Mutating a nanobody against a putative flavodoxin

The surface this nanobody covered on a putative flavodoxin from Amygdalobacter ran from the face of a helix, across the edge of a beta sheet, to a cluster of acidic side chains. It offered exposed backbone for hydrogen bonds, some small groups to pack against, and plenty of negative charge. Every structure and outcome here was computed, and none was measured in an assay.

Target sequence: MKVSVAYYSETGNTQELADMLTAALQTEGAEVYETAVSDVDSSEFLDSDLLVFATPATGTEEIDQIEMQAFIDDIASQLSGRKVFLCGTFGWGDGEYMQAWQEAMADLGCQFAHEPFTCLESPDDEAEDKLAEIAKELFRSI

Starting nanobody: EVQLVESGGGLVQAGGSLRLSCVASGIIDENGPMAWYRQPPGNERDWVATIIGRGTYYADSVKGRFTVSRDNAKNTLYLQMNSLEPEDTATYYCWDSSLRIWGQGTLVTVSS

In silico complex, binder last:
């Protein structure tokens, strides 16, 4: 299974989440392309069985508009029918941005391989355990 | 164009040790995820170990025996293999997740 992971991160929390997910996916035998969204090669990113987007909340209902949303807009015409997993971090609230983001991605035609995952600030041991479980479930659904 | 070149493989008796090296021939993301995989003769490629951020991760079959590390000044990823068993016989490959590239492989043979 080939997986692409693009992340946006200002404080490092979401990069740490992406790193944990990458390690969990590699444990399951996946070949993982993981990079900051600012460095992503769109053709390499799209050449996978699963597309993962990881970004923190911007406020309560938005994602980063400058890098992550711009990347999504750039590849939007190629997302219909694609298997997608969304994850990220938040600094306050309950990760409410993820519902709006999932709806926006569904409008682009994405098929979700799993319910999204969010955690408060820096991911901890509980987040790592949950990501390991999610990776097993993702590997079975693809 | 970056290339990954593995070395340090060879023939070793069971219980012995080897250290594998993977040298990058160009600019790599020093914080990017790198990993070791192995392909036993006639089998699929299996994950062995990952170094990512400040963390290291290991397959259950090698925990406590193998150690992955990197020296960014030398653009080199290492795999220290101790207490080798015949089941560790495989071609070992280096993988860079940020560049999506494989090395050519280095053969390790563990004799009983």
């Amino acid at each position: 299974m080939k997986v692409s992971v693009a992340y946006y991160s200002e404080t490092g929390n979401t990069q740490e989440l992406a790193d944990m997910l990458t390690a969990a996916l590699q444990t399951e035998g996946a070949e993982v392309y993981e990079t900051a969204v600012s460095d992503v090669d769109s053709s390499e990113f799209l050449d996978s069985d699963l597309l993962v987007f990881a970004t923190p909340a911007t406020g309560t209902e938005e994602i980063d508009q400058i890098e992550m949303q711009a990347f999504i807009d750039d590849i939007a015409s190629q997302l219909s029918g694609r298997k997608v997993f969304l994850c990220g971090t938040f600094g306050w609230g309950d990760g409410e941005y993820m519902q709006a983001w999932q709806e926006a991605m569904a409008d682009l035609g994405c098929q979700f391989a799993h319910e999204p995952f969010t955690c408060l600030e820096s991911p901890d041991d509980e987040a790592e355990d949950k990501l390991a479980e999610i990776a097993k479930e993702l590997f079975r659904s693809i | 164009e970056v290339q990954l070149v593995e070395s340090g493989g060879g023939l070793v008796q069971a219980g012995g040790s080897l250290r594998l090296s993977c040298v990058a021939s160009g600019i790599i993301d020093e914080n990017g995820p790198m990993a070791w995989y192995r392909q036993p003769p006639g089998n699929e490629r299996d994950w062995v170990a990952t170094i990512i951020g400040r963390g290291t991760y290991y397959a259950d079959s090698v925990k406590g025996r193998f150690t992955v590390s990197r020296d960014n000044a030398k653009n080199t990823l290492y795999l220290q293999m101790n207490s080798l068993e015949p089941e560790d016989t495989a071609t070992y490959y280096c993988w860079d997740s940020s560049l999506r590239i494989w090395g050519q492989g280095t053969l390790v043979t563990v004799s009983s």

Residues are numbered sequentially along each chain, without an antibody numbering scheme. Each candidate was made from, and compared with, the best design up to that point, called the reference.

The first candidate was Y57N/R100K. The binder's Tyr57, in CDR2, rested on target Ala23. Its Arg100, in CDR3, formed salt bridges with target Glu31 and Glu44, lay against Tyr33, and hydrogen-bonded to Ser48 and the backbone of Glu44 and Asp47, despite the nearby positive charge of Lys2. Following these mutations, the nanobody was predicted to bind far less tightly. It could not be placed reliably on the target. Lysine keeps the charge but lacks arginine's broad array of hydrogen bond donors, which may have mattered, although Y57N could also have been responsible.

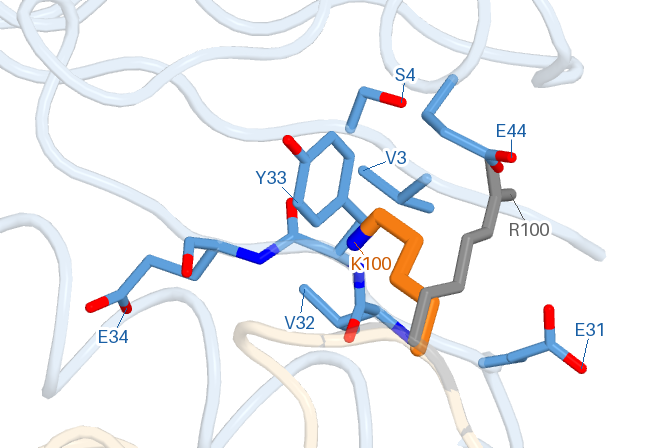
R100K is overlaid on the reference pose near target Glu31, Tyr33 and Glu44, with the old side chain gray, the new one orange and target residues blue. Each close-up shows one of several predicted models, with close polar atoms joined by dashes; the description keeps to bonds found in a majority of the models.

T50L/S97T changed both binder residues that hydrogen-bonded to target Gln26. Thr50 sat in CDR2, while Ser97, in CDR3, also bonded to the backbone of target Val32 and paired its own backbone with that of Glu34. This variant was expected to bind much less strongly, and its pose was uncertain. Leucine has no hydroxyl and threonine adds a methyl group, so either could have disturbed the network.

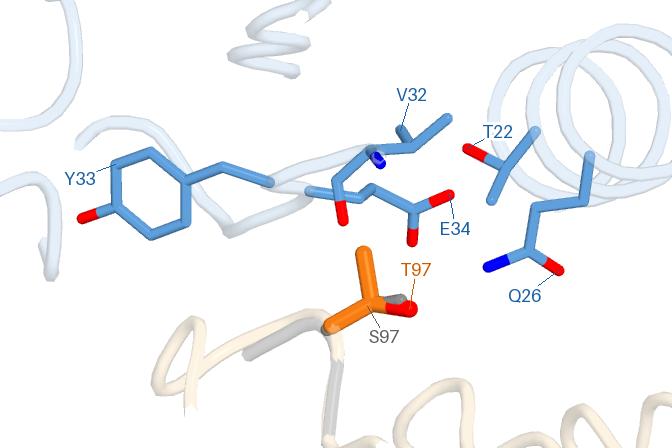
S97T is overlaid on the reference pose beside target Gln26, Val32 and Glu34.

I52V/R100G shortened Ile52 of CDR2, which touched target Asp19 and Thr22, and removed the arginine from the acidic cluster. If tested, it should come out behind the reference, according to the prediction. No dependable pose emerged. The lost salt bridges seemed the likelier cause, but the pair did not separate the two effects.

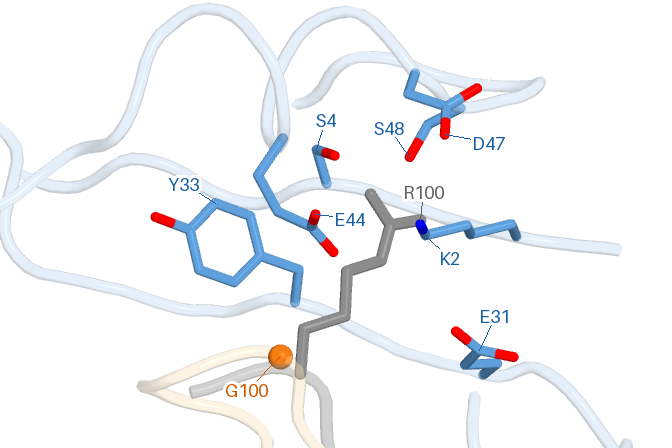
R100G is shown with target Glu31, Tyr33, Glu44 and Asp47.

S97R put a long, charged side chain where the binder's serine met target Gln26 and Val32. It was predicted to impair binding severely and left the bound arrangement unresolved. Even on an acidic target, this spot probably had too little room for arginine.

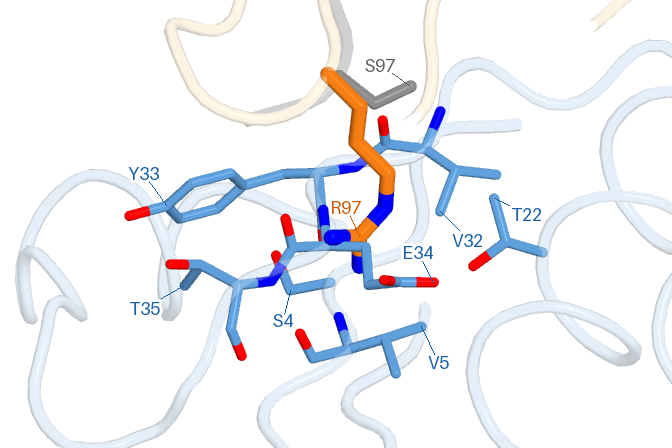
S97R is superimposed on the reference pose near target Val32, Tyr33 and Glu34.

R100Y exchanged the binder's salt bridges to target Glu31 and Glu44 for an aromatic ring. After this mutation, modelled binding was far weaker, with no trustworthy pose. A neutral tyrosine presumably could not replace arginine's combination of charge and hydrogen bonds.

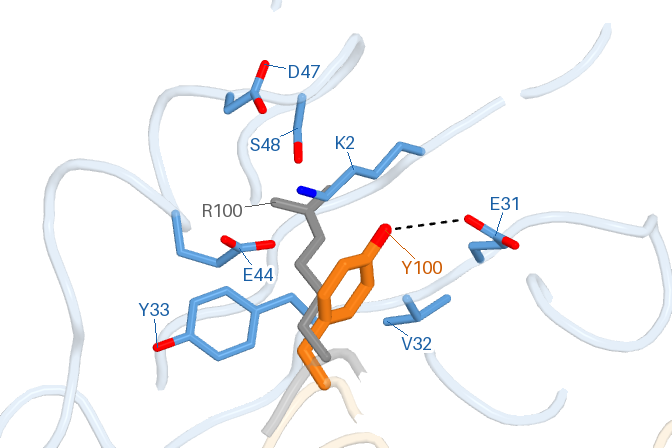
R100Y is shown among target Glu31, Tyr33, Glu44 and Ser48.

P33N replaced a CDR1 proline that nestled against target Thr22 and Glu34. The variant was computed to bind much less strongly, and its contacts could not be assigned. Proline's ring may have supplied both a packing surface and loop stiffness that asparagine lacked.

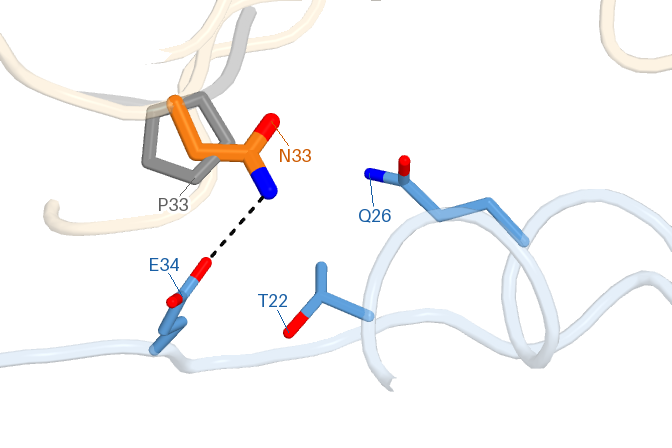
P33N is shown beside target Thr22, Gln26 and Glu34.

S98Y enlarged a CDR3 serine that only grazed target Tyr33 and Glu34. In a test, it would be expected to fall far behind the reference. The model found no convincing placement for it. Such light contacts explained little, though the ring may have crowded the interface or shifted the loop.

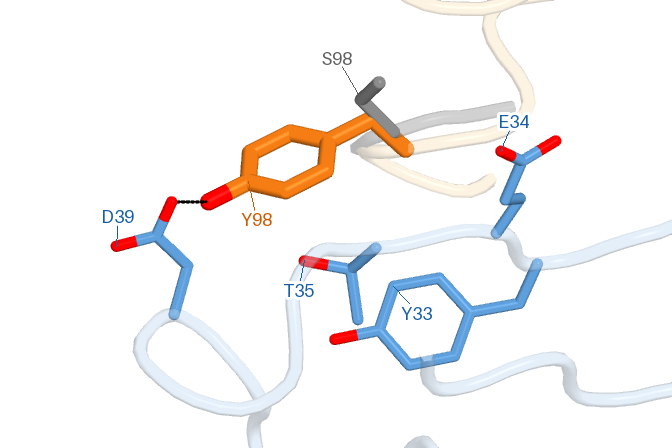
S98Y is shown near target Tyr33, Glu34, Thr35 and Asp39.

A35V added bulk to an alanine in CDR1 that made only glancing contact with target Gln26. It was predicted to harm binding greatly, leaving no reliable pose. A branched side chain might have intruded on the hydrogen bonds around that glutamine.

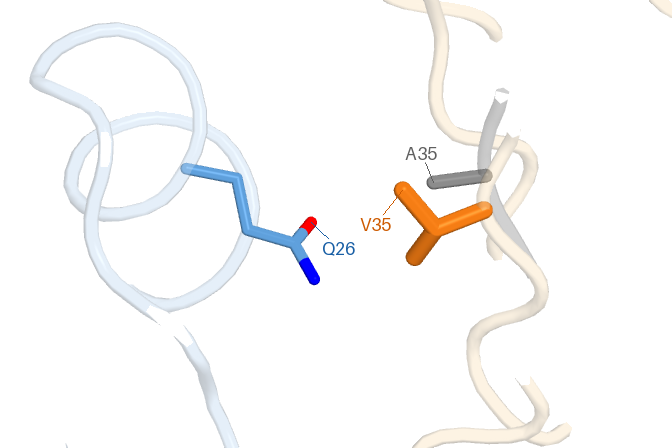
A35V is shown next to target Gln26.

G53K placed lysine at a CDR2 glycine that had no consistent contact with the target. Following this mutation, the nanobody was predicted to bind far more tightly, and it replaced the starting design as the reference. Lys53 found no lasting partner either, but the binder gained packing elsewhere: Pro33 on target Asp19, Thr50 on target Ala23, and Ile52 on target Met20. Replacing glycine may have reshaped the loop, and the positive charge may have suited the acidic surface from a distance.

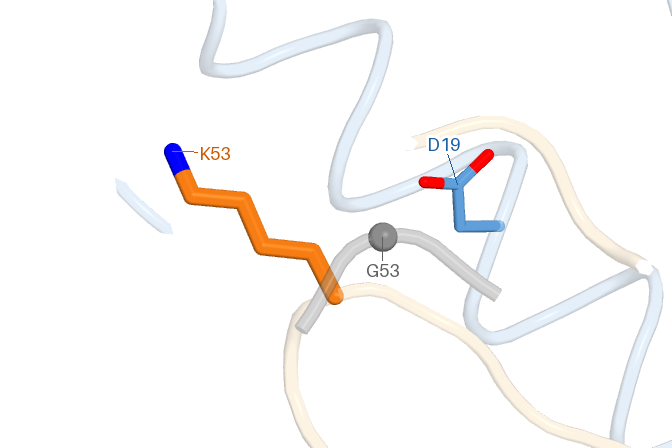
G53K is shown with target Asp19.

A35H/R100E put a ring on the binder beside target Gln26 and reversed the charge facing target Glu31 and Glu44. This variant was expected to bind much less strongly than the new reference, and its position was unclear. Repulsion between glutamates was a plausible cause, as was crowding by histidine.

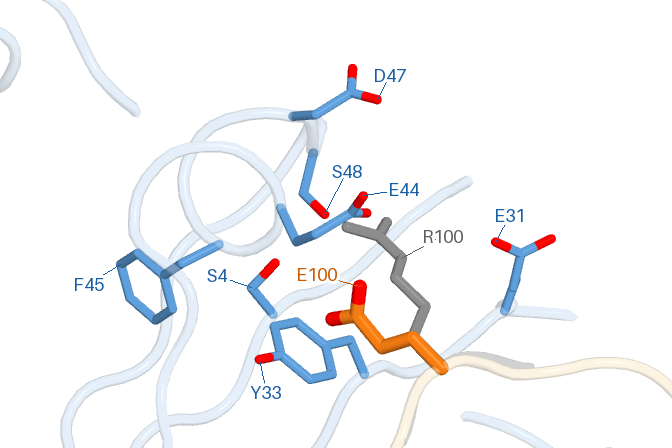
R100E is overlaid on the reference pose near target Glu31, Glu44 and Asp47.

R54P/S97P introduced two prolines. In the reference, Arg54 of CDR2 lay against target Met20 and Asp124 and formed salt bridges with Asp125 and Glu128, while the binder's Ser97 held the sheet edge. If tested, the pair should trail far behind, the calculation suggested. It yielded no credible pose. Proline has neither a backbone NH nor a hydroxyl, making it a likely misfit at the sheet edge, though either mutation could have distorted its loop.

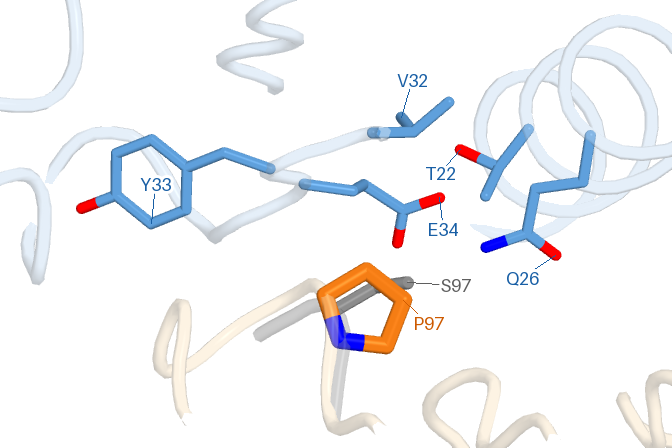
S97P is superimposed on the reference pose beside target Gln26, Val32 and Glu34.

S97G stripped away the binder side chain that reached target Gln26 and Val32. It was predicted to impair binding severely, and no bound geometry could be trusted. Since glycine adds no bulk, smallness alone was apparently insufficient. The missing hydroxyl or a floppier backbone could explain the loss.

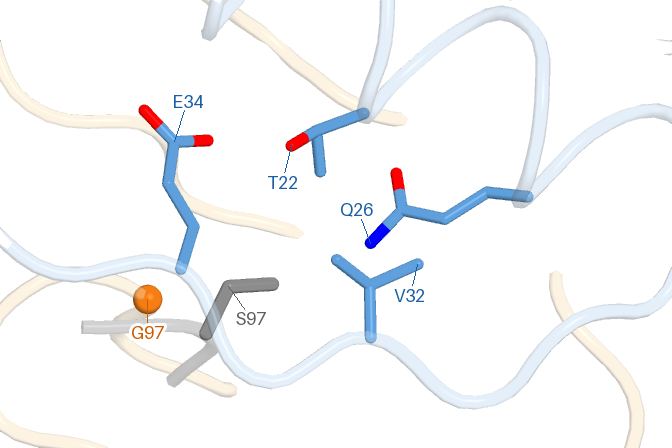
S97G is shown with target Thr22, Gln26, Val32 and Glu34.

I52V/R54G trimmed two CDR2 residues: Ile52, which now touched target Asp19 and Met20, and Arg54, with its salt bridges to target Asp125 and Glu128. With these mutations, the nanobody was predicted to bind more tightly, and it became the reference, retaining G53K. Val52 touched only target Asp19, and Gly54 had no persistent contact. The binder's Pro33, Thr50 and Tyr57 also lost their packing on target Asp19, Ala23 and Glu128, respectively. These contacts did not explain the gain. Glycine might have relaxed the loop, but neither mutation was tried alone.

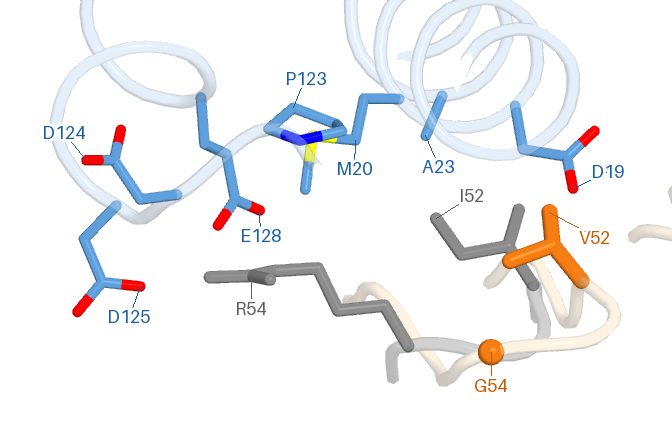
I52V/R54G is shown with target Asp19, Met20, Asp124, Asp125 and Glu128.

Y57Q/R100Y replaced the binder's ring on target Ala23 and its arginine in the acidic cluster. The variant was modelled as binding much less strongly, with no well-defined pose. That agreed with R100Y alone, so the contribution of the glutamine remained unknown.

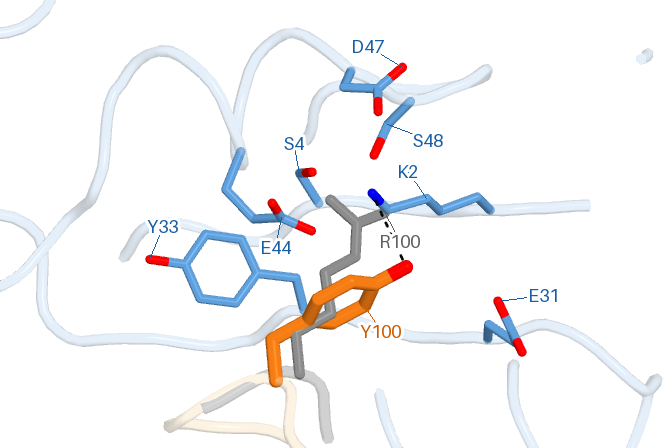
R100Y is shown near target Lys2, Glu31, Tyr33 and Glu44.

Y57D/S97V altered the binder's contact with target Ala23 and its hydrogen bonds to Gln26 and Val32. Put to a test, it would be expected to land far behind the reference. Its placement was again unreliable. Valine lacks serine's hydroxyl, and aspartate brings negative charge toward an acidic surface, so both could have contributed.

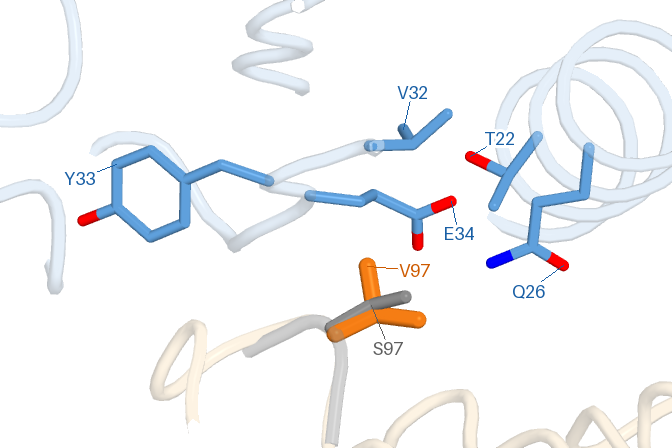
S97V is overlaid on the reference pose near target Gln26, Val32 and Glu34.

The best design overall carried I52V/G53K/R54G. Its predicted binding was far better than that of the starting nanobody, and its interface was modelled with moderate confidence.

Final nanobody: EVQLVESGGGLVQAGGSLRLSCVASGIIDENGPMAWYRQPPGNERDWVATIVKGGTYYADSVKGRFTVSRDNAKNTLYLQMNSLEPEDTATYYCWDSSLRIWGQGTLVTVSS

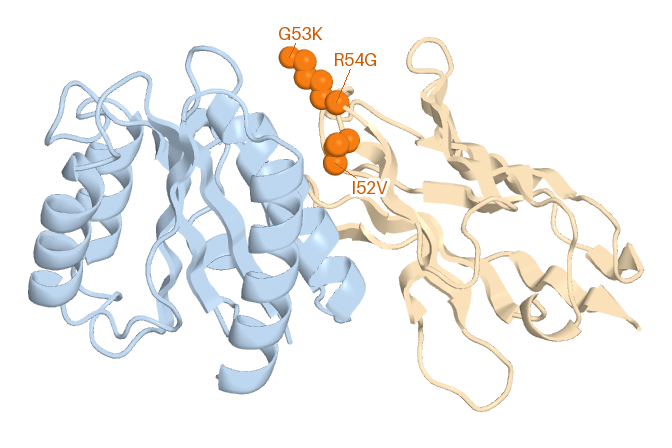
The final complex is shown with the target pale blue, the binder pale orange and the side chains changed by I52V/G53K/R54G as orange spheres.

For this target, the predictions favored two polar anchors in the binder's CDR3. Position 97 suited serine, small and able to hydrogen-bond between target Gln26 and the sheet edge. Position 100 suited arginine, which joined target Glu31 and Glu44 to a spread of neighboring hydrogen bonds. Every candidate that replaced either fell behind. Around them, the binder's Tyr37 and Trp95 bonded to target backbone, Thr50 bonded to target Gln26, and Trp47 and Tyr57 covered the helix, although none of these was mutated alone.

The predictions also favored keeping proline at binder position 33 and small side chains at 35 and 98. The room for improvement lay in CDR2, with lysine at 53 and then valine at 52 together with glycine at 54, even at the cost of peripheral salt bridges. The changes they argued against were added bulk at those lightly touching small residues and any substitution of Ser97 or Arg100.